Target, an acyl dehydratase from Pseudomonadota: MLNTEYLGHKSEPRTITVERGQVLLFAKAIGETNPIYLDEEAAKAAGHPNILAPPTFGACLKFLAPAETPTYEQLGLDYKGLLHAEEKIDYFLPIHVGQELTLLTEITDMYDKKGGALEFLLRETNVYNDAQALVQKVTTTTVMRRSV

Starting minibinder: SKYSGPYMETFIAMLLAMRQARKQKNFDKVVVINGRRYRLIGKAEDFDGDEPVRYILKVELLD

Predicted structure:
Amino acid sequence: MLNTEYLGHKSEPRTITVERGQVLLFAKAIGETNPIYLDEEAAKAAGHPNILAPPTFGACLKFLAPAETPTYEQLGLDYKGLLHAEEKIDYFLPIHVGQELTLLTEITDMYDKKGGALEFLLRETNVYNDAQALVQKVTTTTVMRRSV
Amino acid sequence: SKYSGPYMETFIAMLLAMRQARKQKNFDKVVVINGRRYRLIGKAEDFDGDEPVRYILKVELLD
């Protein structure tokens, strides 16, 4: 059962450097072929500081720099009942290899349906560059069947 | 668990949805991961030139 006292919880900021190996692995895993995601010389020729991360890379950042609290246990989550996951990714500025990014996650909604049989968790992760500009917003919806 | 079960399968399904989203602006398809069916639904919208600036990706366990 979701612990609704965490509604509105804001994580501690997490800062990472975008690593070349992470970007290249992700680009290949999702089948990118544009050289701006694969080759530094091509990215620079196109006017970018370095290899770009594909637009959906922002969804991976929360796994690379997870919020430490609240834990799944503190939230009352049981991913064994996971039925549905949704990611909305808004892309405002490019992410490139070598860039420093700061992630802030907020729990924006928590509710149930069907008499508590389905539990809904909504989170928003804002990703900022070292100039404190918003580069991506990742909105996540997770739906779980309540365990016994 | 060492990444068996619905959590890891949903992660894999989301990666497959991200892969599909680079091929098609809109899709609705079913894939099988570890014997279970997952529906992948995606939309790319709000373009700047040829690149989308918004993705909405959904994965759903059907079994």

Every structure here was computed and every binding outcome inferred from those structures, with nothing measured.

## Variant 1

M18D+R54M+K58F+V59L was a much poorer predicted binder than the starting design, which remained the incumbent. The model could not place it reliably. In the starting binder, Met18 on helix 1 had rested against target Phe26 and Thr56. On strand 3, Arg54 had formed a salt bridge with target Asp90, while Lys58 and Val59 lay along target residues 84 to 86. Burying an aspartate or losing the bridge could each be costly, but neither was tested alone here.

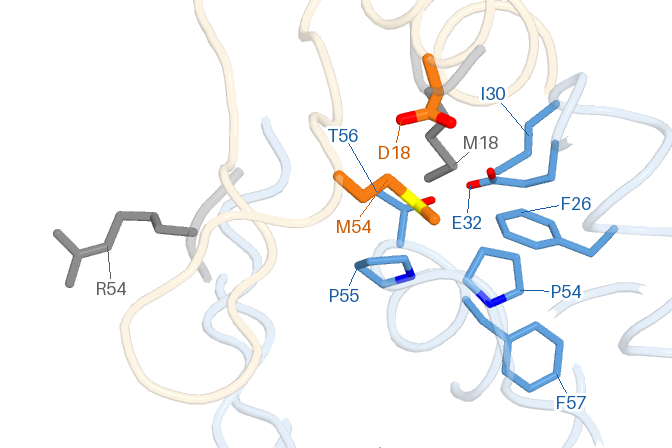
R54M and M18D laid onto the earlier design's pose, with target Phe26, Ile30, Pro55 and Thr56 drawn; old side chains are gray, new ones orange and target residues blue. The close-ups each come from a single predicted structure, whose polar contacts are dashed; the discussion ignores those that don't recur across predictions.

## Variant 2

I56R underperformed in silico and was dropped. The binder's Ile56, on strand 3, had touched target Glu86 and Lys88. Arginine lost the glutamate contact and brought its positive charge close to the lysine, so repulsion may have contributed.

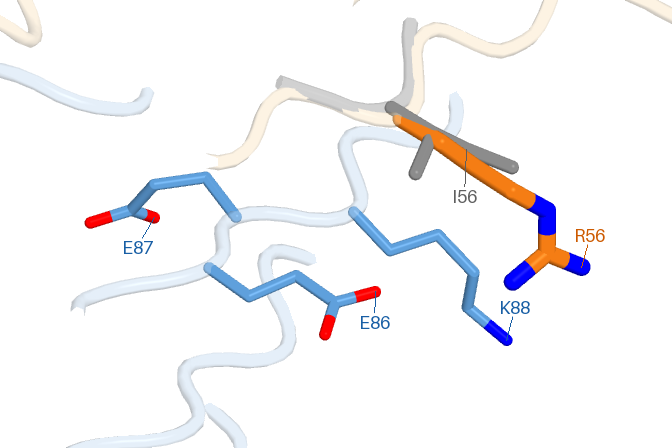
I56R with target Glu86, Glu87 and Lys88.

## Variant 3

F11L was a better predicted binder and became the incumbent. Leucine at this helix 1 position kept the hydrophobic contact with target Phe63. Elsewhere, binder Lys2 reached target Tyr79 and binder Leu15 reached target Ala29, while binder Arg22 left target Pro55. The smaller side chain may have let the helix settle more comfortably.

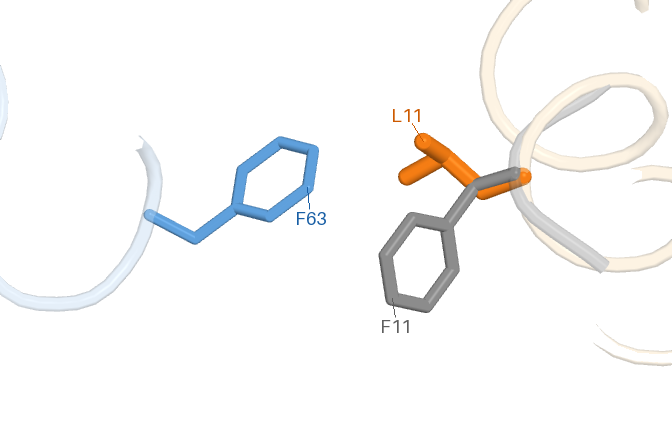
F11L with target Phe63.

## Variant 4

T10S outperformed the incumbent in silico and was carried forward. On helix 1, threonine had touched target Leu82. Serine instead met target Leu83 and His84 and hydrogen-bonded to the His84 backbone. Binder Tyr7 gained target Leu82 and Leu83, and binder Leu11 gained His84, although some contacts with His84 and Ala85 lapsed elsewhere. Removing the methyl group plausibly let the hydroxyl approach the target strand.

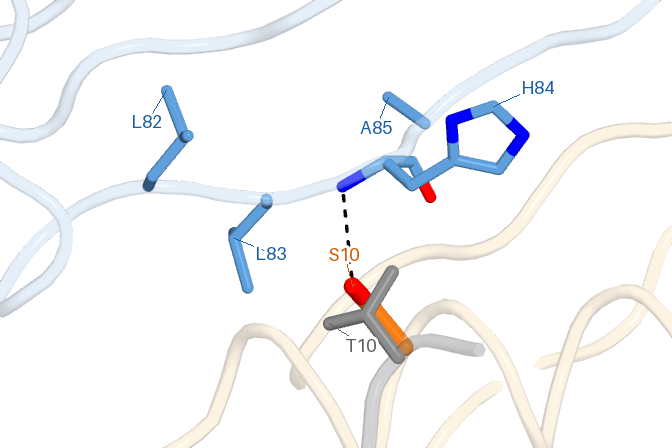
T10S with target Leu82, Leu83, His84 and Ala85.

## Variant 5

L15I+R22K+L57R+K58H was far less likely to bind, by the model, and was discarded. With no dependable pose, its contacts could not be read. In the incumbent, Leu15 had touched target Phe26 and Ala29, Arg22 had formed a salt bridge with target Glu32, Leu57 had paired with the target's Glu87 backbone, and Lys58 had touched target Glu86. Arginine in place of a hydrophobic strand residue was one suspect among the four mutations.

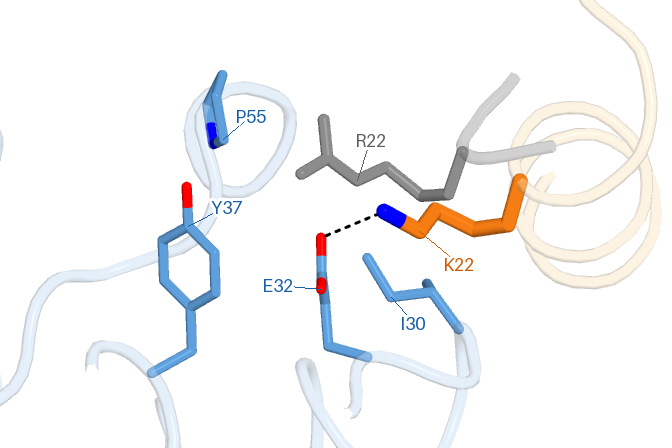
R22K with target Ile30, Glu32, Tyr37 and Pro55.

## Variant 6

Y7F+M18V+E51P+L57Q underperformed by a wide margin in silico, leaving the incumbent in place. Binder Phe7 traded target Leu83 for His84, and the new loop proline only grazed target Tyr91 and Phe92. Val18 and Gln57 kept their predecessors' partners. On helix 1, Leu15 lost target Ala29 and Arg19 lost its hydrogen bond to that residue's backbone. The helix may have been less well seated, though no single mutation could be blamed.

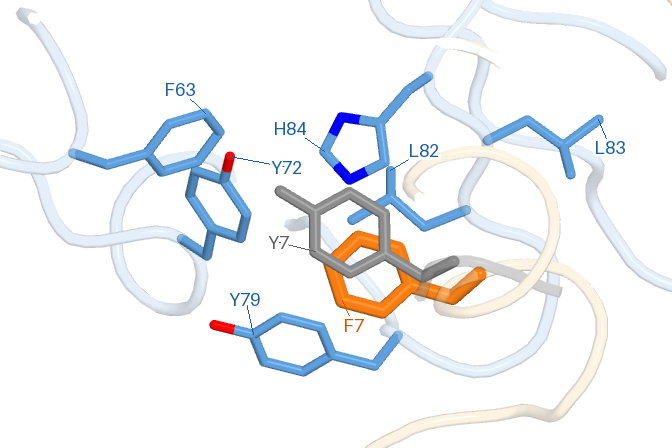
Y7F with target Phe63, Tyr72, Tyr79, Leu82, Leu83 and His84.

## Variant 7

A21M+Q24E+D46N+F47L was more likely to bind, by the model, and took over as incumbent. Position 21 lies on helix 1 and the others in loops, and none made lasting contact with the target before or after. Binder Pro6 gained target Leu83, and binder Arg22 gained a hydrogen bond to the target's Gly31 backbone. An indirect effect through the binder's fold was possible, but the contacts did not single out a mutation.

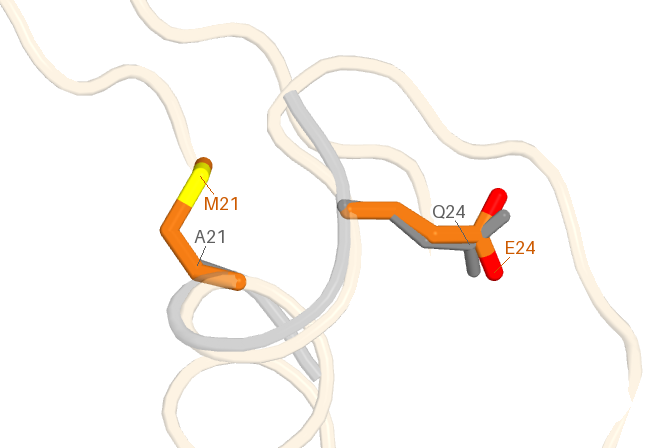
A21M and Q24E, with no target residue near enough to be drawn.

## Variant 8

R22I performed about as well as the incumbent in silico and was not adopted. Isoleucine at this helix 1 position still touched target Ile30 and Glu32, but gave up the Glu32 salt bridge and the hydrogen bond to Gly31. Those polar interactions were apparently dispensable, at least with a hydrophobic side chain covering the spot.

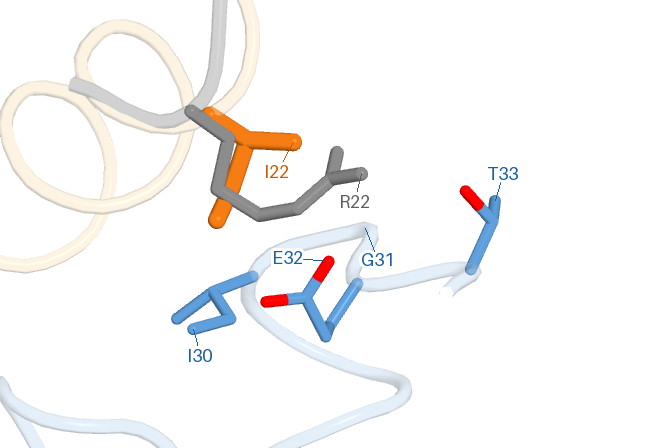
R22I with target Ile30, Gly31, Glu32 and Thr33.

## Variant 9

Y55M was a comparable predicted binder, so tyrosine stayed. Methionine on strand 3 preserved the backbone pairing with target Ile89 and the contacts with target Pro55 and Ile89, and it also reached target Tyr91. The site seemed to accept a flexible hydrophobic chain as readily as an aromatic ring.

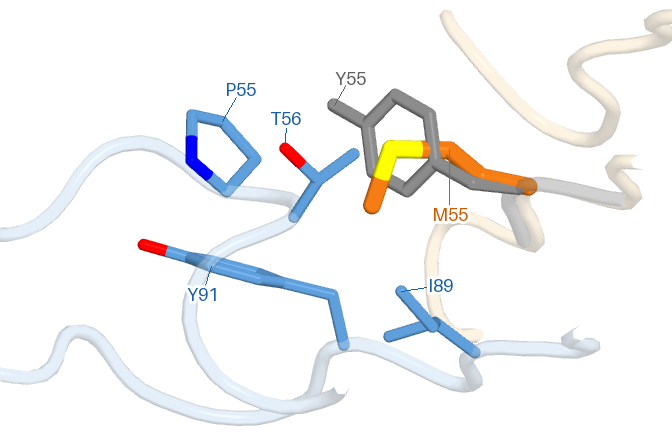
Y55M with target Pro55, Thr56, Ile89 and Tyr91.

## Variant 10

R54M alone made a much poorer predicted binder and was rejected. Methionine still lay against target Lys88 and removed the like-charge pairing there, but it could not form the salt bridge to target Asp90. Binder Pro6 and Tyr7 also lost target Leu83, while strand 3 picked up contacts farther along. The bridge probably anchored the pose, and its loss may have contributed to the result of variant 1.

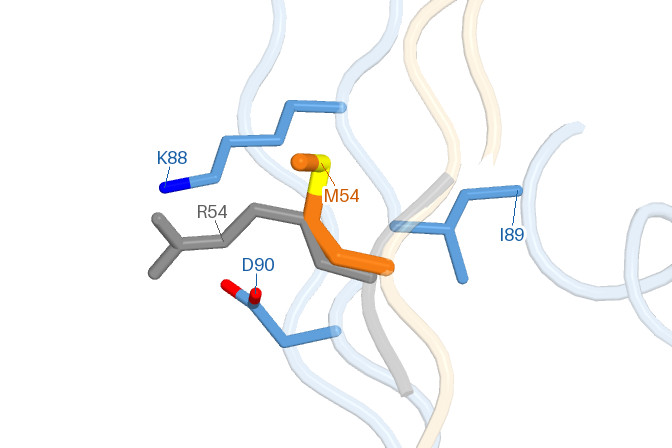
R54M with target Lys88, Ile89 and Asp90.

## Variant 11

K2L+V53L+I56Y+V59F underperformed in silico and was set aside. Binder Leu2, Leu53 and Tyr56 kept the earlier contacts with target Tyr79, Tyr91 and Lys88, respectively. Phe59 spread across target His84 to Glu87, while binder Met14 and Lys58 lost Glu86 and binder Leu15 lost target Ala29. The larger ring may have crowded its neighbors, although it was not tested alone.

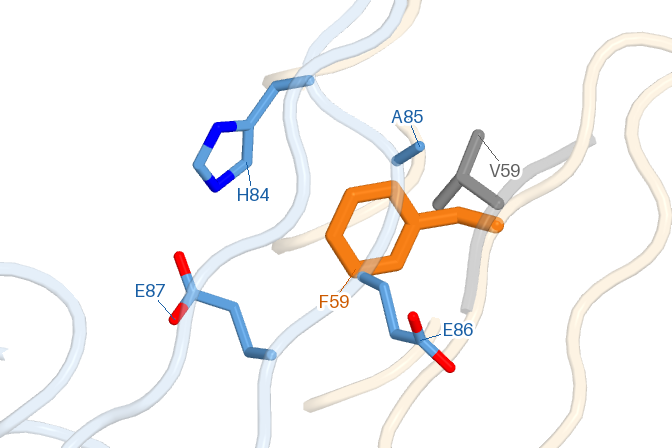
V59F with target His84, Ala85, Glu86 and Glu87.

## Variant 12

With P6A+R22S+I56K+L57Y, the binder was less likely to bind, by the model, and the incumbent stood. Its Ala6 only brushed target Leu83. Ser22 exchanged the Glu32 salt bridge and Gly31 hydrogen bond for a bond to the target's Ile30 backbone. Lys56 sat against target Lys88, and Tyr57 added a hydrogen bond to target Glu87. Binder Tyr7 lost target Tyr79 and Leu83, so looser hydrophobic packing may have outweighed the new polar contacts.

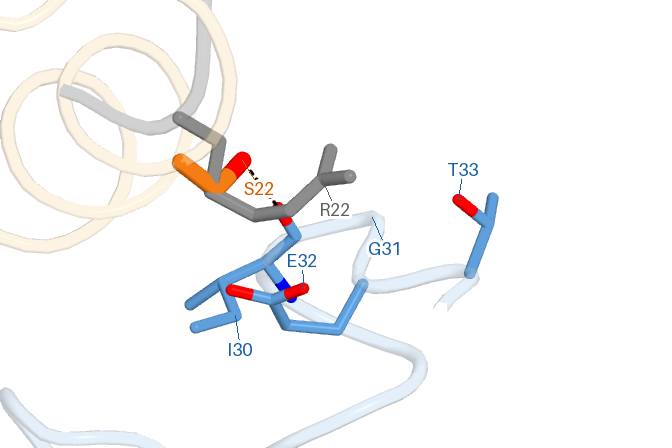
R22S with target Ile30, Gly31, Glu32 and Thr33.

## Variant 13

S10Q gave a poorer predicted binder, and serine was retained. Glutamine touched target Leu82 and hydrogen-bonded to the Leu83 backbone instead of the His84 backbone. Binder Pro6 and Tyr7 came away from Leu83, and Tyr7 from Leu82 as well. Since serine had also beaten threonine, this position appeared to favor a very small polar side chain.

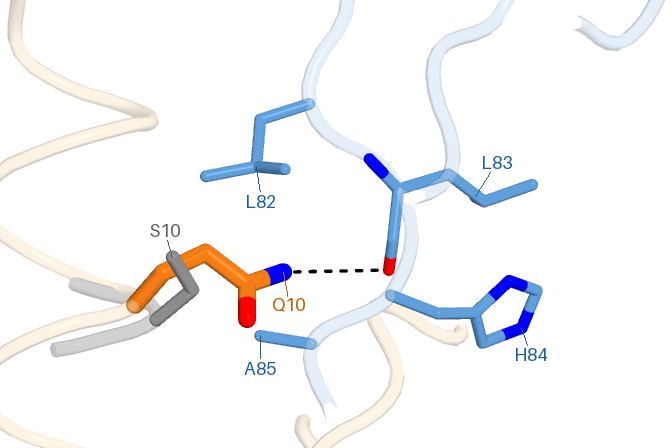
S10Q with target Leu82, Leu83, His84 and Ala85.

## Variant 14

M18L+R22N+K58N+V59L underperformed in silico and was not kept. Binder Leu18 added target Ala59 to its partners, and Leu59 added a side-chain contact with target Ala85. Asn22 replaced the salt bridge to target Glu32 with a hydrogen bond, and Asn58 bonded to target Glu86. Binder Tyr7 lost target Leu83, and both asparagines removed a positive charge beside a glutamate, but the contacts gave no clear explanation.

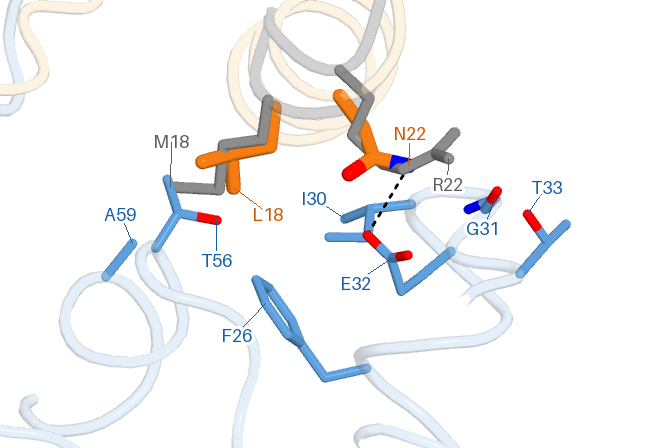
R22N and M18L with target Phe26, Ile30, Gly31, Glu32, Thr56 and Ala59.

## Variant 15

P6R was about equally likely to bind, by the model, and proline stayed. Arginine in this loop lost the contact with target Leu83 and approached the like charge of target Arg145. Binder Ser4 gained a hydrogen bond to the target's Tyr79 backbone and a contact with target Lys80, which may have compensated.

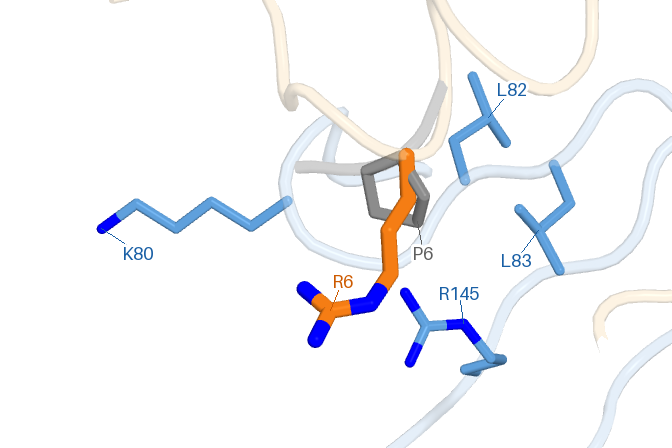
P6R with target Lys80, Leu82, Leu83 and Arg145.

## Variant 16

Y7T+R22E+L57N+K58Q was a far poorer predicted binder, and the incumbent was unchanged. Binder Thr7 touched only target Lys80, abandoning the Tyr79, Leu82 and Leu83 patch that tyrosine had covered. Glu22 put a negative charge beside target Glu32. Asn57 kept the backbone pairing with target Glu87, and Gln58 hydrogen-bonded to target Glu86. Lost aromatic packing and charge repulsion were both plausible causes, but they could not be separated.

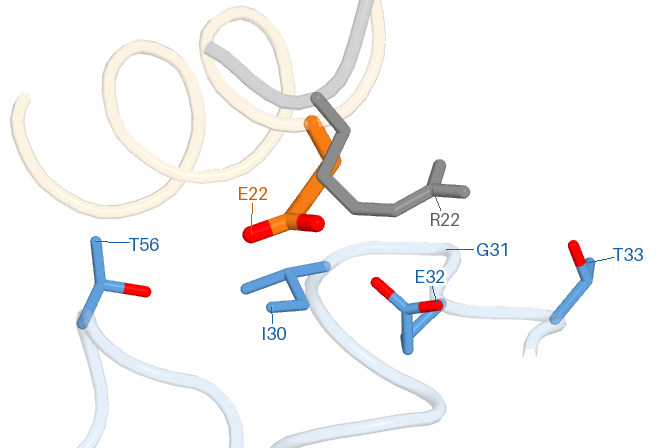
R22E with target Ile30, Gly31, Glu32 and Thr33.

## Variant 17

K58R left predicted binding essentially unchanged and was not carried forward. Arginine on strand 3 lay against target Glu86 as lysine had, and binder Ile56 regained contact with that glutamate. Either long, positively charged side chain seemed to suit the acidic neighbor.

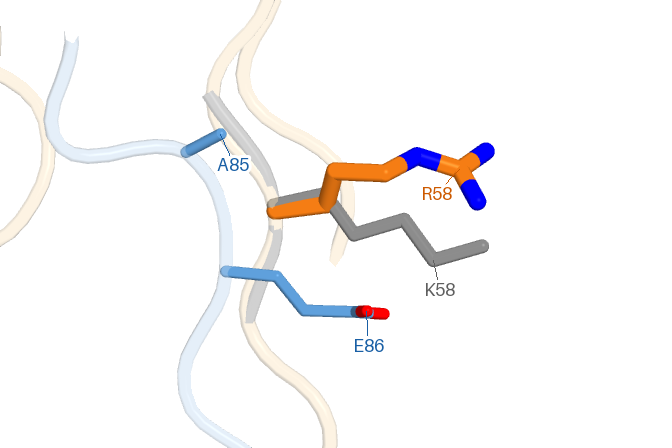
K58R with target Ala85 and Glu86.

## Variant 18

V53I roughly matched the incumbent in silico, and valine was kept. Both residues paired with target Tyr91 through the backbone of strand 3. An extra side-chain carbon would be expected to matter little to a main-chain hydrogen bond.

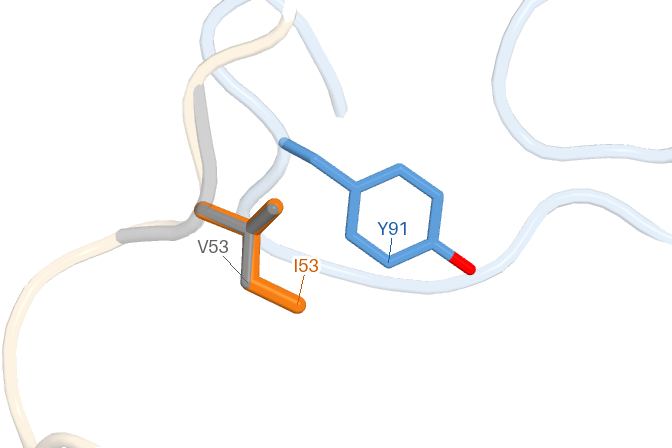
V53I with target Tyr91.

## The final design

The best design was variant 7, carrying T10S+F11L+A21M+Q24E+D46N+F47L. It was a much better predicted binder than the starting design, and its interface was modelled with confidence.

Final sequence: SKYSGPYMESLIAMLLAMRQMRKEKNFDKVVVINGRRYRLIGKAENLDGDEPVRYILKVELLD

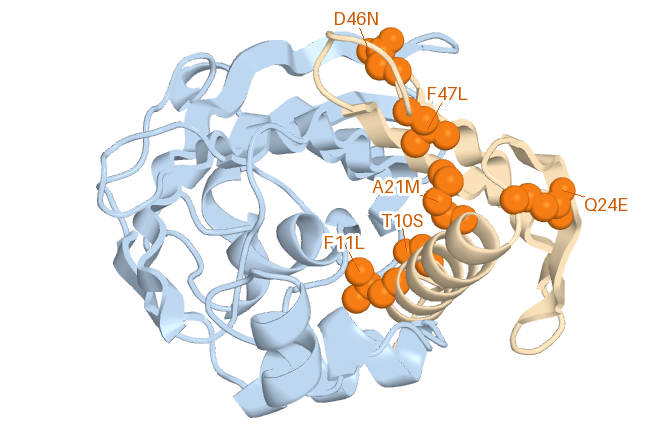
The whole final complex, with the target pale blue, the binder pale orange and the side chains that differ from the start as orange spheres.

## What the target wants

The predictions favored a binder strand paired with the target's own strand, with binder positions 53, 55, 57 and 59 bonding to the backbone of target Tyr91, Ile89, Glu87 and Ala85. The clearest side-chain requirement was binder Arg54, opposite target Asp90. Position 53 accepted valine or isoleucine, 55 tyrosine or methionine, and 58 lysine or arginine. Position 56, beside target Lys88, did better with isoleucine than arginine.

On helix 1, the model favored a small serine at 10, bonded to the target's His84 backbone, and leucine over phenylalanine at 11. The best design also kept Tyr7 over target Tyr79, Leu82 and Leu83, Met14 against the target strand, Leu15 and Met18 around target Phe26, and Arg19 bonded to the target's Ala29 backbone, though none was varied alone. Position 22 tolerated isoleucine in place of arginine.

The predictions argued against giving up the Asp90 salt bridge, enlarging position 10 or putting arginine at 56. Every variant that replaced binder Tyr7, Met18, Leu57 or Val59, or put glutamate at 22, also fared worse, but each carried other mutations, so those cautions were less certain.